Target, an LBP/BPI/CETP family protein from Burkholderia: MTQEKNSRFGVVPYEGPVYQAARIQPDDAVLGLDVHITARGANRSTGFHVFLRIDPAQIAPPELDFVNLPPTGIVAQVIVPLSVSTTLKYPLNVEFVTIHDARGSHRVPIERILAANAA

Starting design, a 69-residue minibinder: NRMSSEELVEDIERKFKEAAKKVKNEKEMEEAIVRLAKELGFNLEGPADKSQRESFREYFREVWEKAQQ

The site is mostly β-strand, with flanking loops. The binder's first helix lies against target R8, F9, G10, R53 and V67. The end of its second helix and the following loop hydrogen-bond with target R53, I54 and T87. Its third helix runs from target S85 and T86 across F51 and H49 to L69 and T72.

All structures here are computed, and each outcome is deduced from how a model rates the interface, with nothing measured. Every round alters the working design, the best sequence so far.

Round 1. What happens with E13->K, which reverses a charge in the first helix where the glutamate only grazes target P70?

Prediction: The substitution is predicted to diminish binding, so it is dropped. Lysine also just brushes P70, and the contacts do not explain the loss.

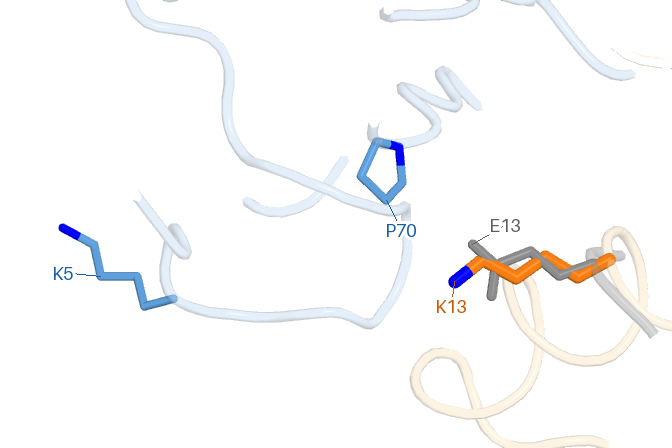
E13->K near target K5 and P70, with the old side chain gray, the new one orange and target residues blue. Only one of the repeated predictions is pictured each time, with dashes for its possible hydrogen bonds; the text goes by what most predictions agree on, which may be fewer bonds.

Round 2. Binder S5, in the opening loop, rests against target R8 and hydrogen-bonds to its backbone. How does S5->E fare?

Prediction: Modelled binding is essentially unchanged, and serine stays. Glutamate still lies against R8 but loses the hydrogen bond. That bond may matter little, or attraction to the arginine may offset its loss.

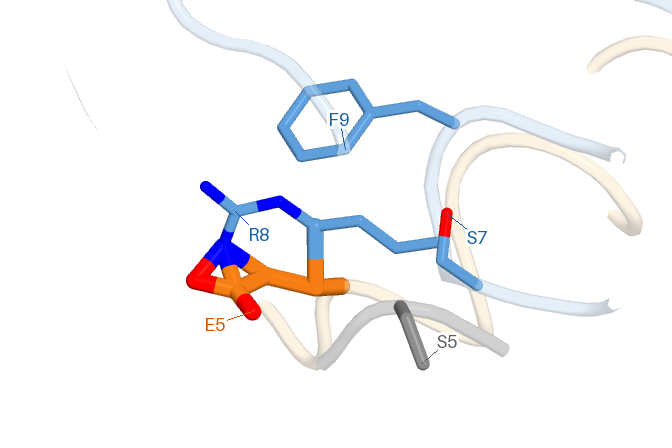
S5->E beside target S7, R8 and F9.

Round 3. Q52, in the third helix, contacts target F51 and V84 and hydrogen-bonds to the backbone of target L52. What does Q52->Y do?

Prediction: The variant is predicted to bind far worse and is set aside. The model finds no reliable placement for it. Glutamine's slim amide probably suits a tight spot against the target backbone, where a rigid ring would struggle to fit.

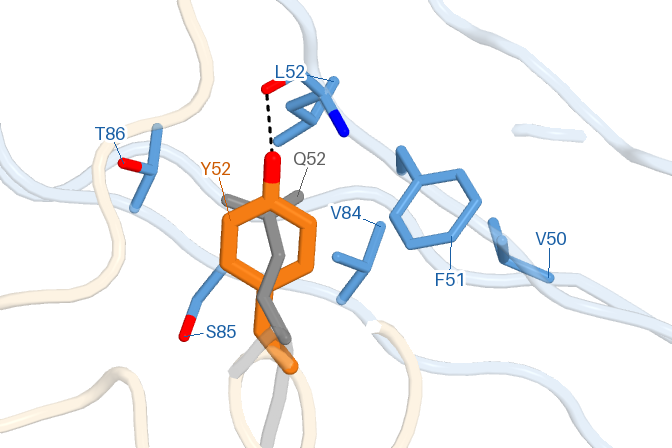
Q52->Y among target F51, L52, V84 and S85.

Round 4. Binder E13 grazes target P70, while S51, in the third helix, has no consistent partner. What comes of E13->M + S51->K?

Prediction: The pair is predicted to boost binding and enters the working design. M13 now packs against P70, and K51 lies along target S83, hydrogen-bonding to its backbone. Methionine plausibly suits the nonpolar proline ring, and lysine reaches farther than serine, but this round cannot divide the credit.

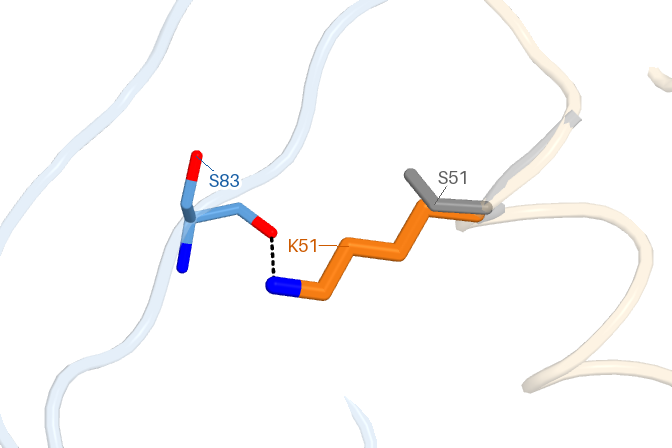
S51->K next to target S83.

Round 5. Y59, in the third helix, lies against target H49, L69 and T72. What is the effect of Y59->K?

Prediction: A large drop in binding is predicted, and tyrosine stays. Lysine keeps the H49 contact and hydrogen-bonds to the backbone of target P70, but it no longer packs on L69 or T72, and binder M13 loses its hold on P70. A thin, charged chain seems a poor replacement for a broad ring here.

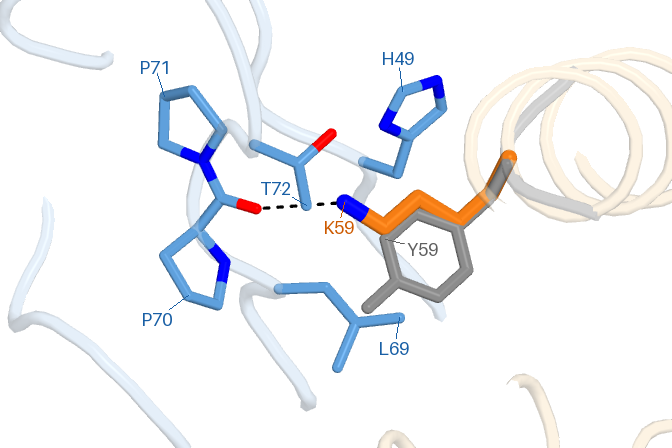
Y59->K with target H49, L69, P70 and T72.

Round 6. L40, at the end of the second helix, hydrogen-bonds through its backbone to target R53. How does the design respond to L40->P?

Prediction: It is predicted to bind much worse, so leucine remains. The R53 bond survives, and binder Q52 and E62 gain hydrogen bonds to target S85 and H49. However, binder L8 leaves target F9 and D65, and binder V9 loses its backbone bond to target R8. Proline may distort the second helix and shift the first.

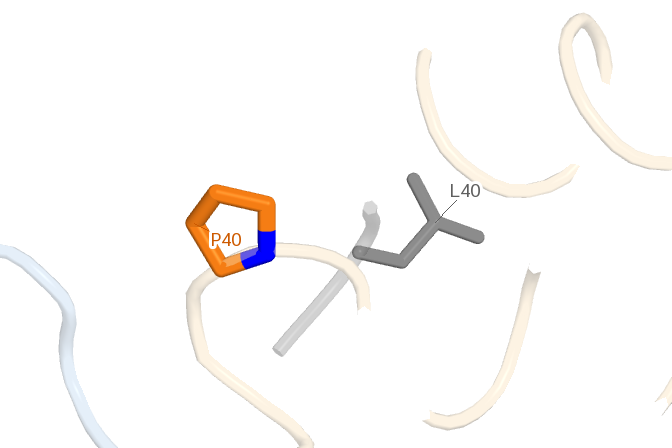
L40->P, with the old binder laid onto the new pose and no target residue near enough to draw.

Round 7. Binder E6, in the opening loop, only skims target R8. What follows from E6->D?

Prediction: Computed binding holds level, and the substitution is not adopted. Aspartate lightly touches target S7 and R8. With the same charge and so little contact, the shorter side chain probably has little to disturb.

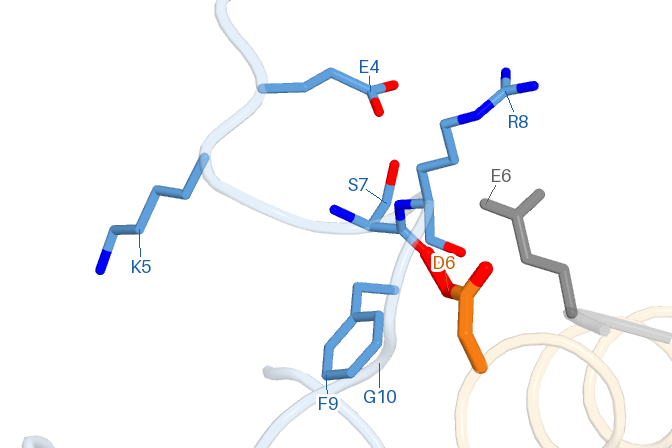
E6->D near target S7, R8 and F9.

Round 8. E62, in the third helix, hydrogen-bonds to target T72. What does E62->V bring?

Prediction: Valine is predicted to diminish binding and is discarded. It hardly reaches T72, and the bond from binder N43 to target T87 also disappears, although binder S5 and E58 pick up packing on target R8 and H49. The likely cost is that valine's short, nonpolar side chain cannot hydrogen-bond to the threonine.

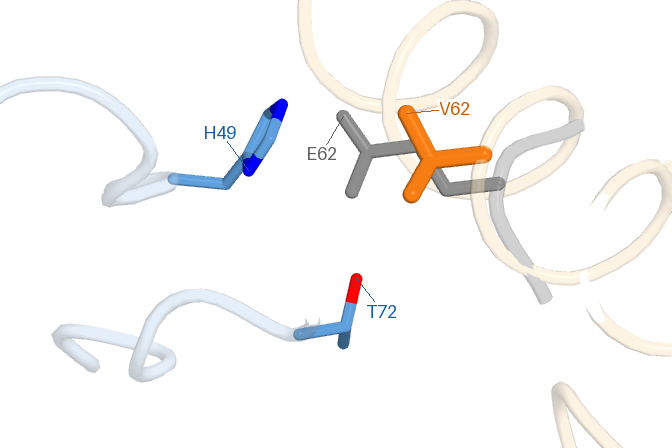
E62->V facing target H49 and T72.

Round 9. N43, in the loop after the second helix, hydrogen-bonds to the backbone of target T87, and Y59 covers target H49, L69 and T72. What about N43->K + Y59->K?

Prediction: This variant is predicted to bind far worse and is not kept. It has no dependable pose. Y59->K was already very costly alone, so the result says little about lysine at position 43.

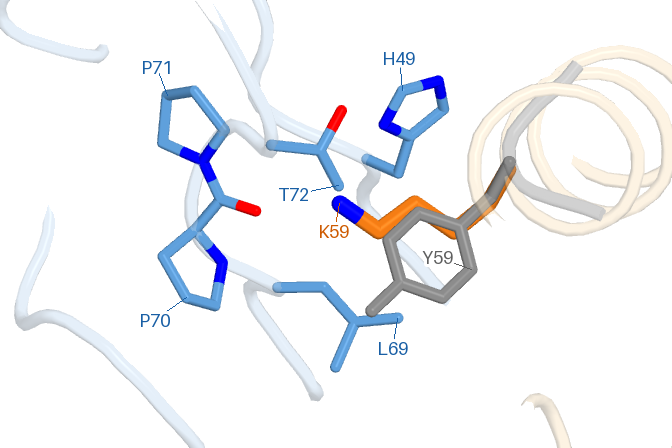
Y59->K near target H49, L69 and T72, with the variant laid onto the earlier design's pose.

Round 10. Binder R2 lies against target H100 and hydrogen-bonds to it, while binder L8 packs among target R8, F9, R53 and D65. Where does R2->G + L8->R lead?

Prediction: The pair is predicted to diminish binding sharply, and neither is retained. Glycine makes no lasting contact, and the new arginine only brushes target S7 and R8. The first helix slips: binder V9 bonds to target S7 instead of R8, and binder I12 trades target V67 and L69 for R53. A positive charge between target arginines is a plausible cause, though it is not tested separately.

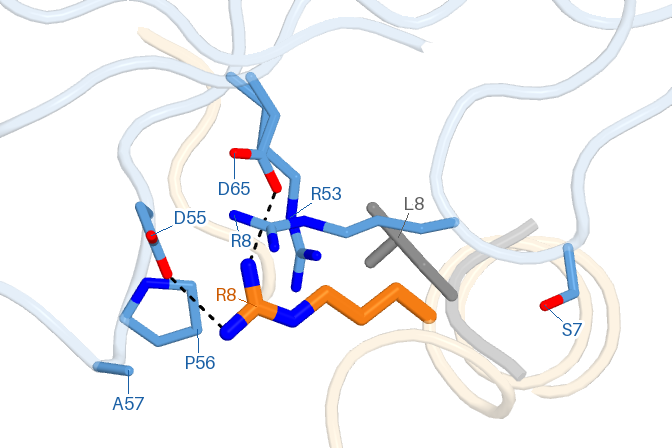
L8->R with target S7, R8, R53 and D65.

Round 11. Binder V9 shares a backbone hydrogen bond with target R8 and packs on R8, F9, G10 and L69. Binder Y59 meets target H49, L69 and T72. How does V9->W + Y59->Q turn out?

Prediction: Much weaker binding is expected, so both are dropped. The model cannot place the binder with confidence. Tryptophan may crowd a space sized for valine, and glutamine lacks tyrosine's broad face. Either could be responsible.

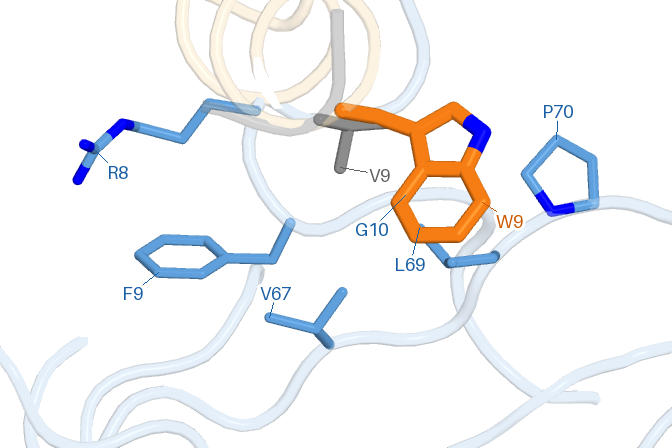
V9->W by target R8, F9, G10 and L69, with the variant laid onto the earlier design's pose.

Round 12. Binder L8 and V9 both contact target R8 and F9, with L8 also reaching R53 and D65, and V9 reaching G10 and L69. What results from L8->H + V9->W?

Prediction: The design is predicted to bind far worse, and the original residues stay. Histidine moves to target P56, and tryptophan keeps only L69. Binder I12 and M13 lose their packing on target V67, L69 and P70. The larger rings probably push the first helix out of place, though their effects cannot be separated.

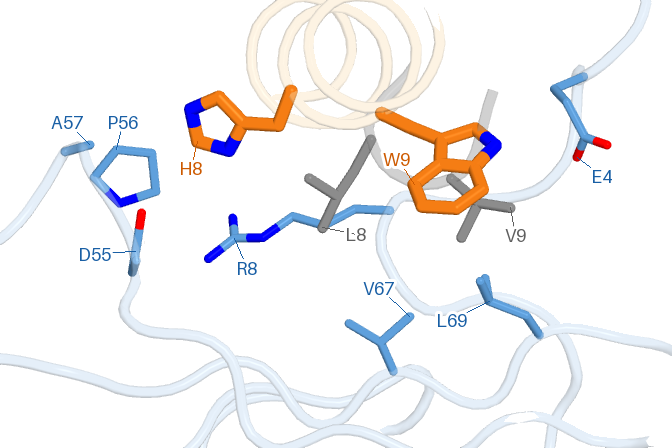
L8->H + V9->W with target R8, P56, V67 and L69.

Round 13. What does R2->S do on its own, given that this arginine packs against and hydrogen-bonds to target H100?

Prediction: Predicted binding scarcely moves, and the working design keeps arginine. Serine has no stable partner, so the H100 contact appears dispensable. This points toward L8->R as the main problem in round 10, although glycine and serine are not equivalent.

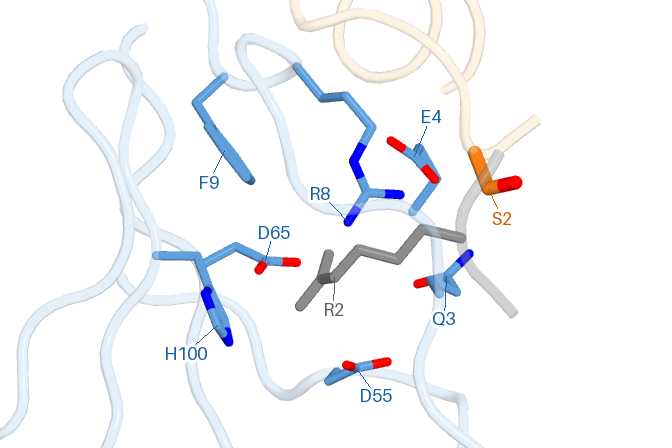
R2->S near target D55, D65 and H100.

Round 14. I12, in the first helix, sits on target V67 and L69, and S55, in the third, sits on target H49 and F51. What is the outcome of I12->D + S55->W?

Prediction: The combination is predicted to diminish binding greatly and is left behind. No trustworthy pose emerges. Aspartate would put a charge on a hydrophobic patch, and tryptophan would add bulk where the helix runs close to the target. Either or both may be at fault.

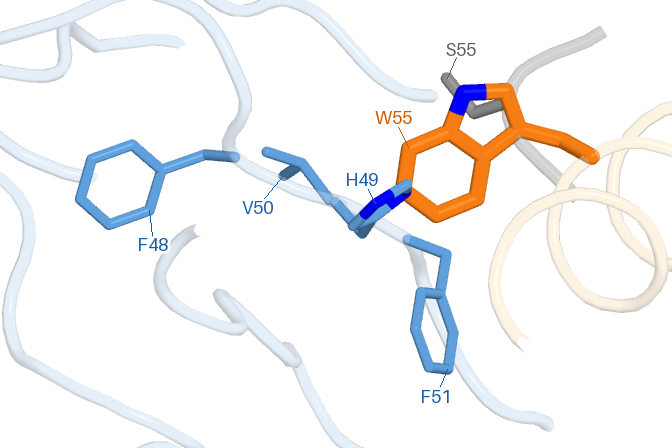
S55->W against target H49, V50 and F51.

Round 15. Binder S4, in the opening loop, makes only glancing contact with target R8. How does S4->A compare?

Prediction: It is predicted to bind about equally well, and serine remains. Alanine has no regular contact with the target, suggesting that the hydroxyl contributes little.

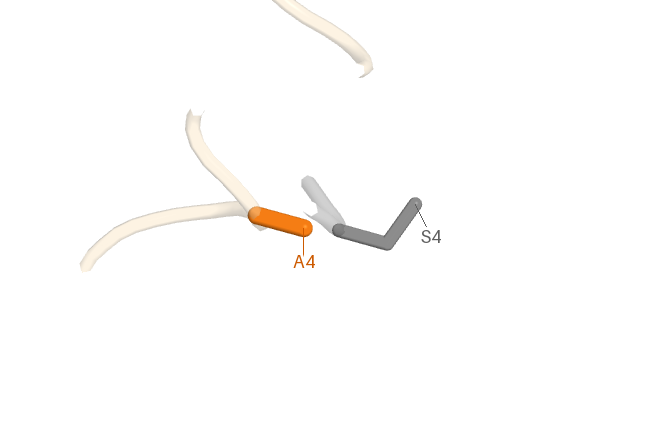
S4->A, with no target residue close enough to draw.

Round 16. In the third helix, P47 has no consistent partner, while K51 lies on target S83 and bonds to its backbone. What happens with P47->E + K51->S?

Prediction: No appreciable change in binding is predicted, so P47 and K51 stay. E47 finds no steady partner either, and S51 just grazes S83. This hints that M13 supplied most of the gain in round 4, unless P47->E masks a loss.

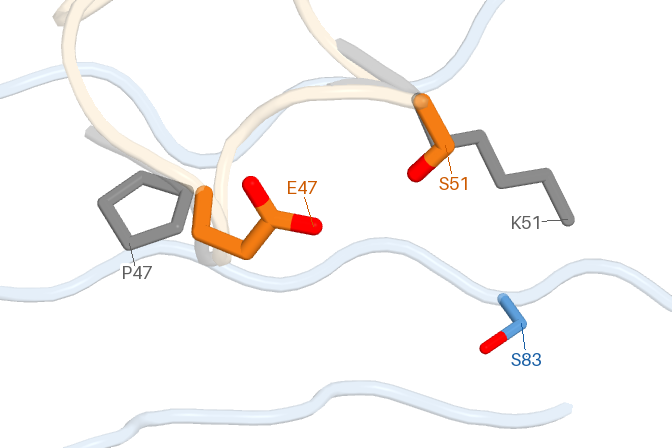
P47->E + K51->S, with target S83.

Round 17. Binder N43 hydrogen-bonds to the backbone of target T87. What does N43->K do alone?

Prediction: It is predicted to boost binding and joins the working design. Lysine keeps the T87 bond and adds packing against target I54 and L88. Its long hydrocarbon stem probably covers nonpolar surface that asparagine cannot reach. The loss in round 9 therefore most likely came from Y59->K.

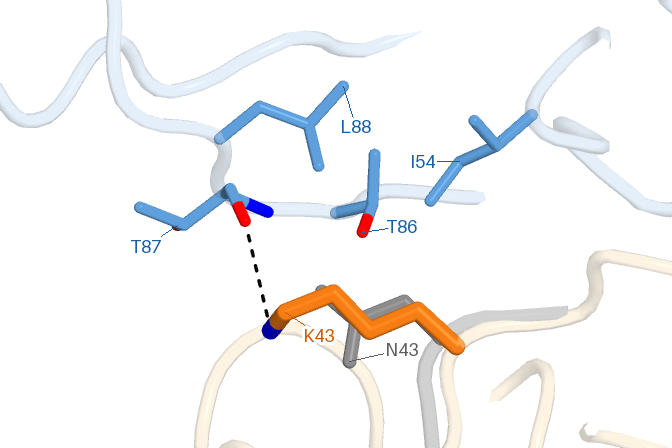
N43->K among target I54, T86, T87 and L88.

Round 18. Binder A48 packs on target T86 and bonds through its backbone to target S85, while binder S55 contacts target H49 and F51. How does A48->E + S55->E fare?

Prediction: The variant is predicted to bind worse and is not carried forward. E48 shifts to target T87 and loses the S85 bond, and E55 keeps only F51. Binder D49 and K51 also lose packing on target T86 and S83. The longer side chains may lift the third helix, but neither is tested alone.

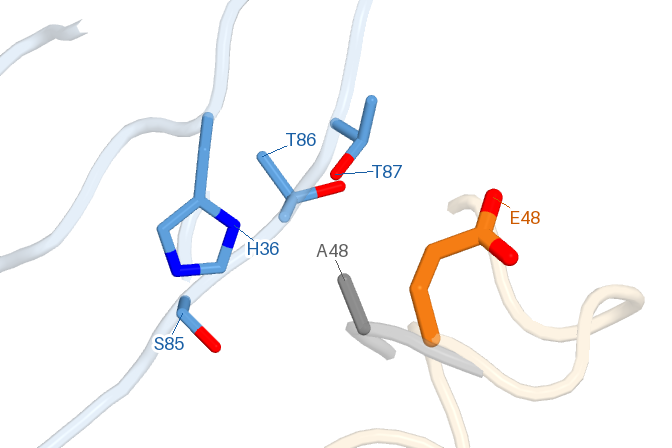
A48->E with target H36, S85, T86 and T87.

Round 19. With binder S55 resting on target H49 and F51, what comes of S55->D?

Prediction: Modelled binding stays about the same, and serine is retained. Aspartate keeps both contacts and adds a hydrogen bond to the backbone of target V50, while binder K51 loses its packing on target S83. Negative charge is apparently tolerated here, so the loss in round 18 more likely reflects glutamate's length or A48->E.

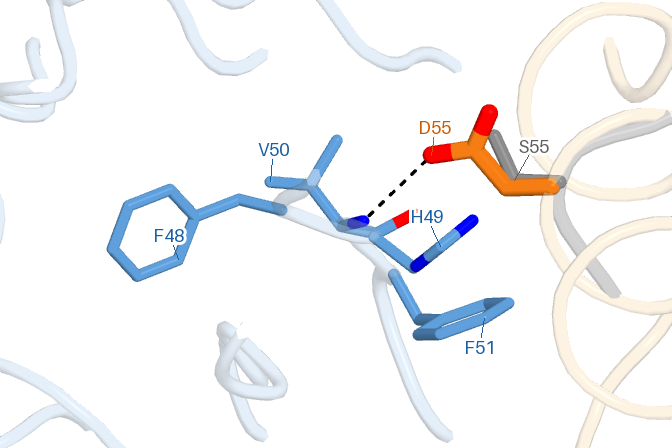
S55->D beside target H49, V50 and F51.

The best design overall carries E13->M + N43->K + S51->K. It has a confidently modelled interface and is predicted to bind far better than the starting design.

Final design: NRMSSEELVEDIMRKFKEAAKKVKNEKEMEEAIVRLAKELGFKLEGPADKKQRESFREYFREVWEKAQQ

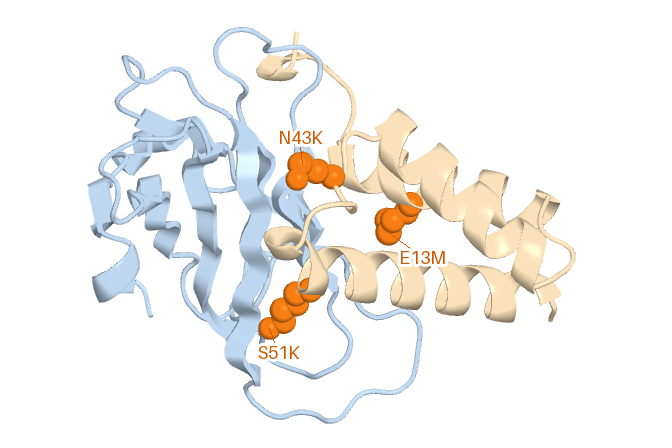
The final complex, with the target pale blue, the binder pale orange and the side chains that differ from the start as orange spheres.

What does this target want from a binder? In the first helix, the predictions favor aliphatic side chains: L8 and V9 against target R8 and F9, I12 on V67 and L69, and M13 on P70. The evidence for these comes mostly from paired substitutions. In the middle loop, they favor K43, which combines a hydrogen bond to target T87 with packing on I54 and L88.

In the third helix, the predictions favor slim, polar Q52 beside target F51 and the L52 backbone, aromatic Y59 over H49, L69 and T72, and a hydrogen-bonding residue such as E62 at T72. Small residues appear to suit positions 48 and 55. Binder positions 2, 4, 5, 6, 47 and 51 tolerate the substitutions that leave the core contacts alone, even though R2 forms salt bridges with target D55, E63 and D65 in the final model.

The predictions argue against lysine at 13 or 59, proline at 40, tyrosine at 52 and valine at 62. Less certainly, they discourage charge at 8 or 12, bulky rings at 8, 9 or 55, and glutamate at 48 and 55 together.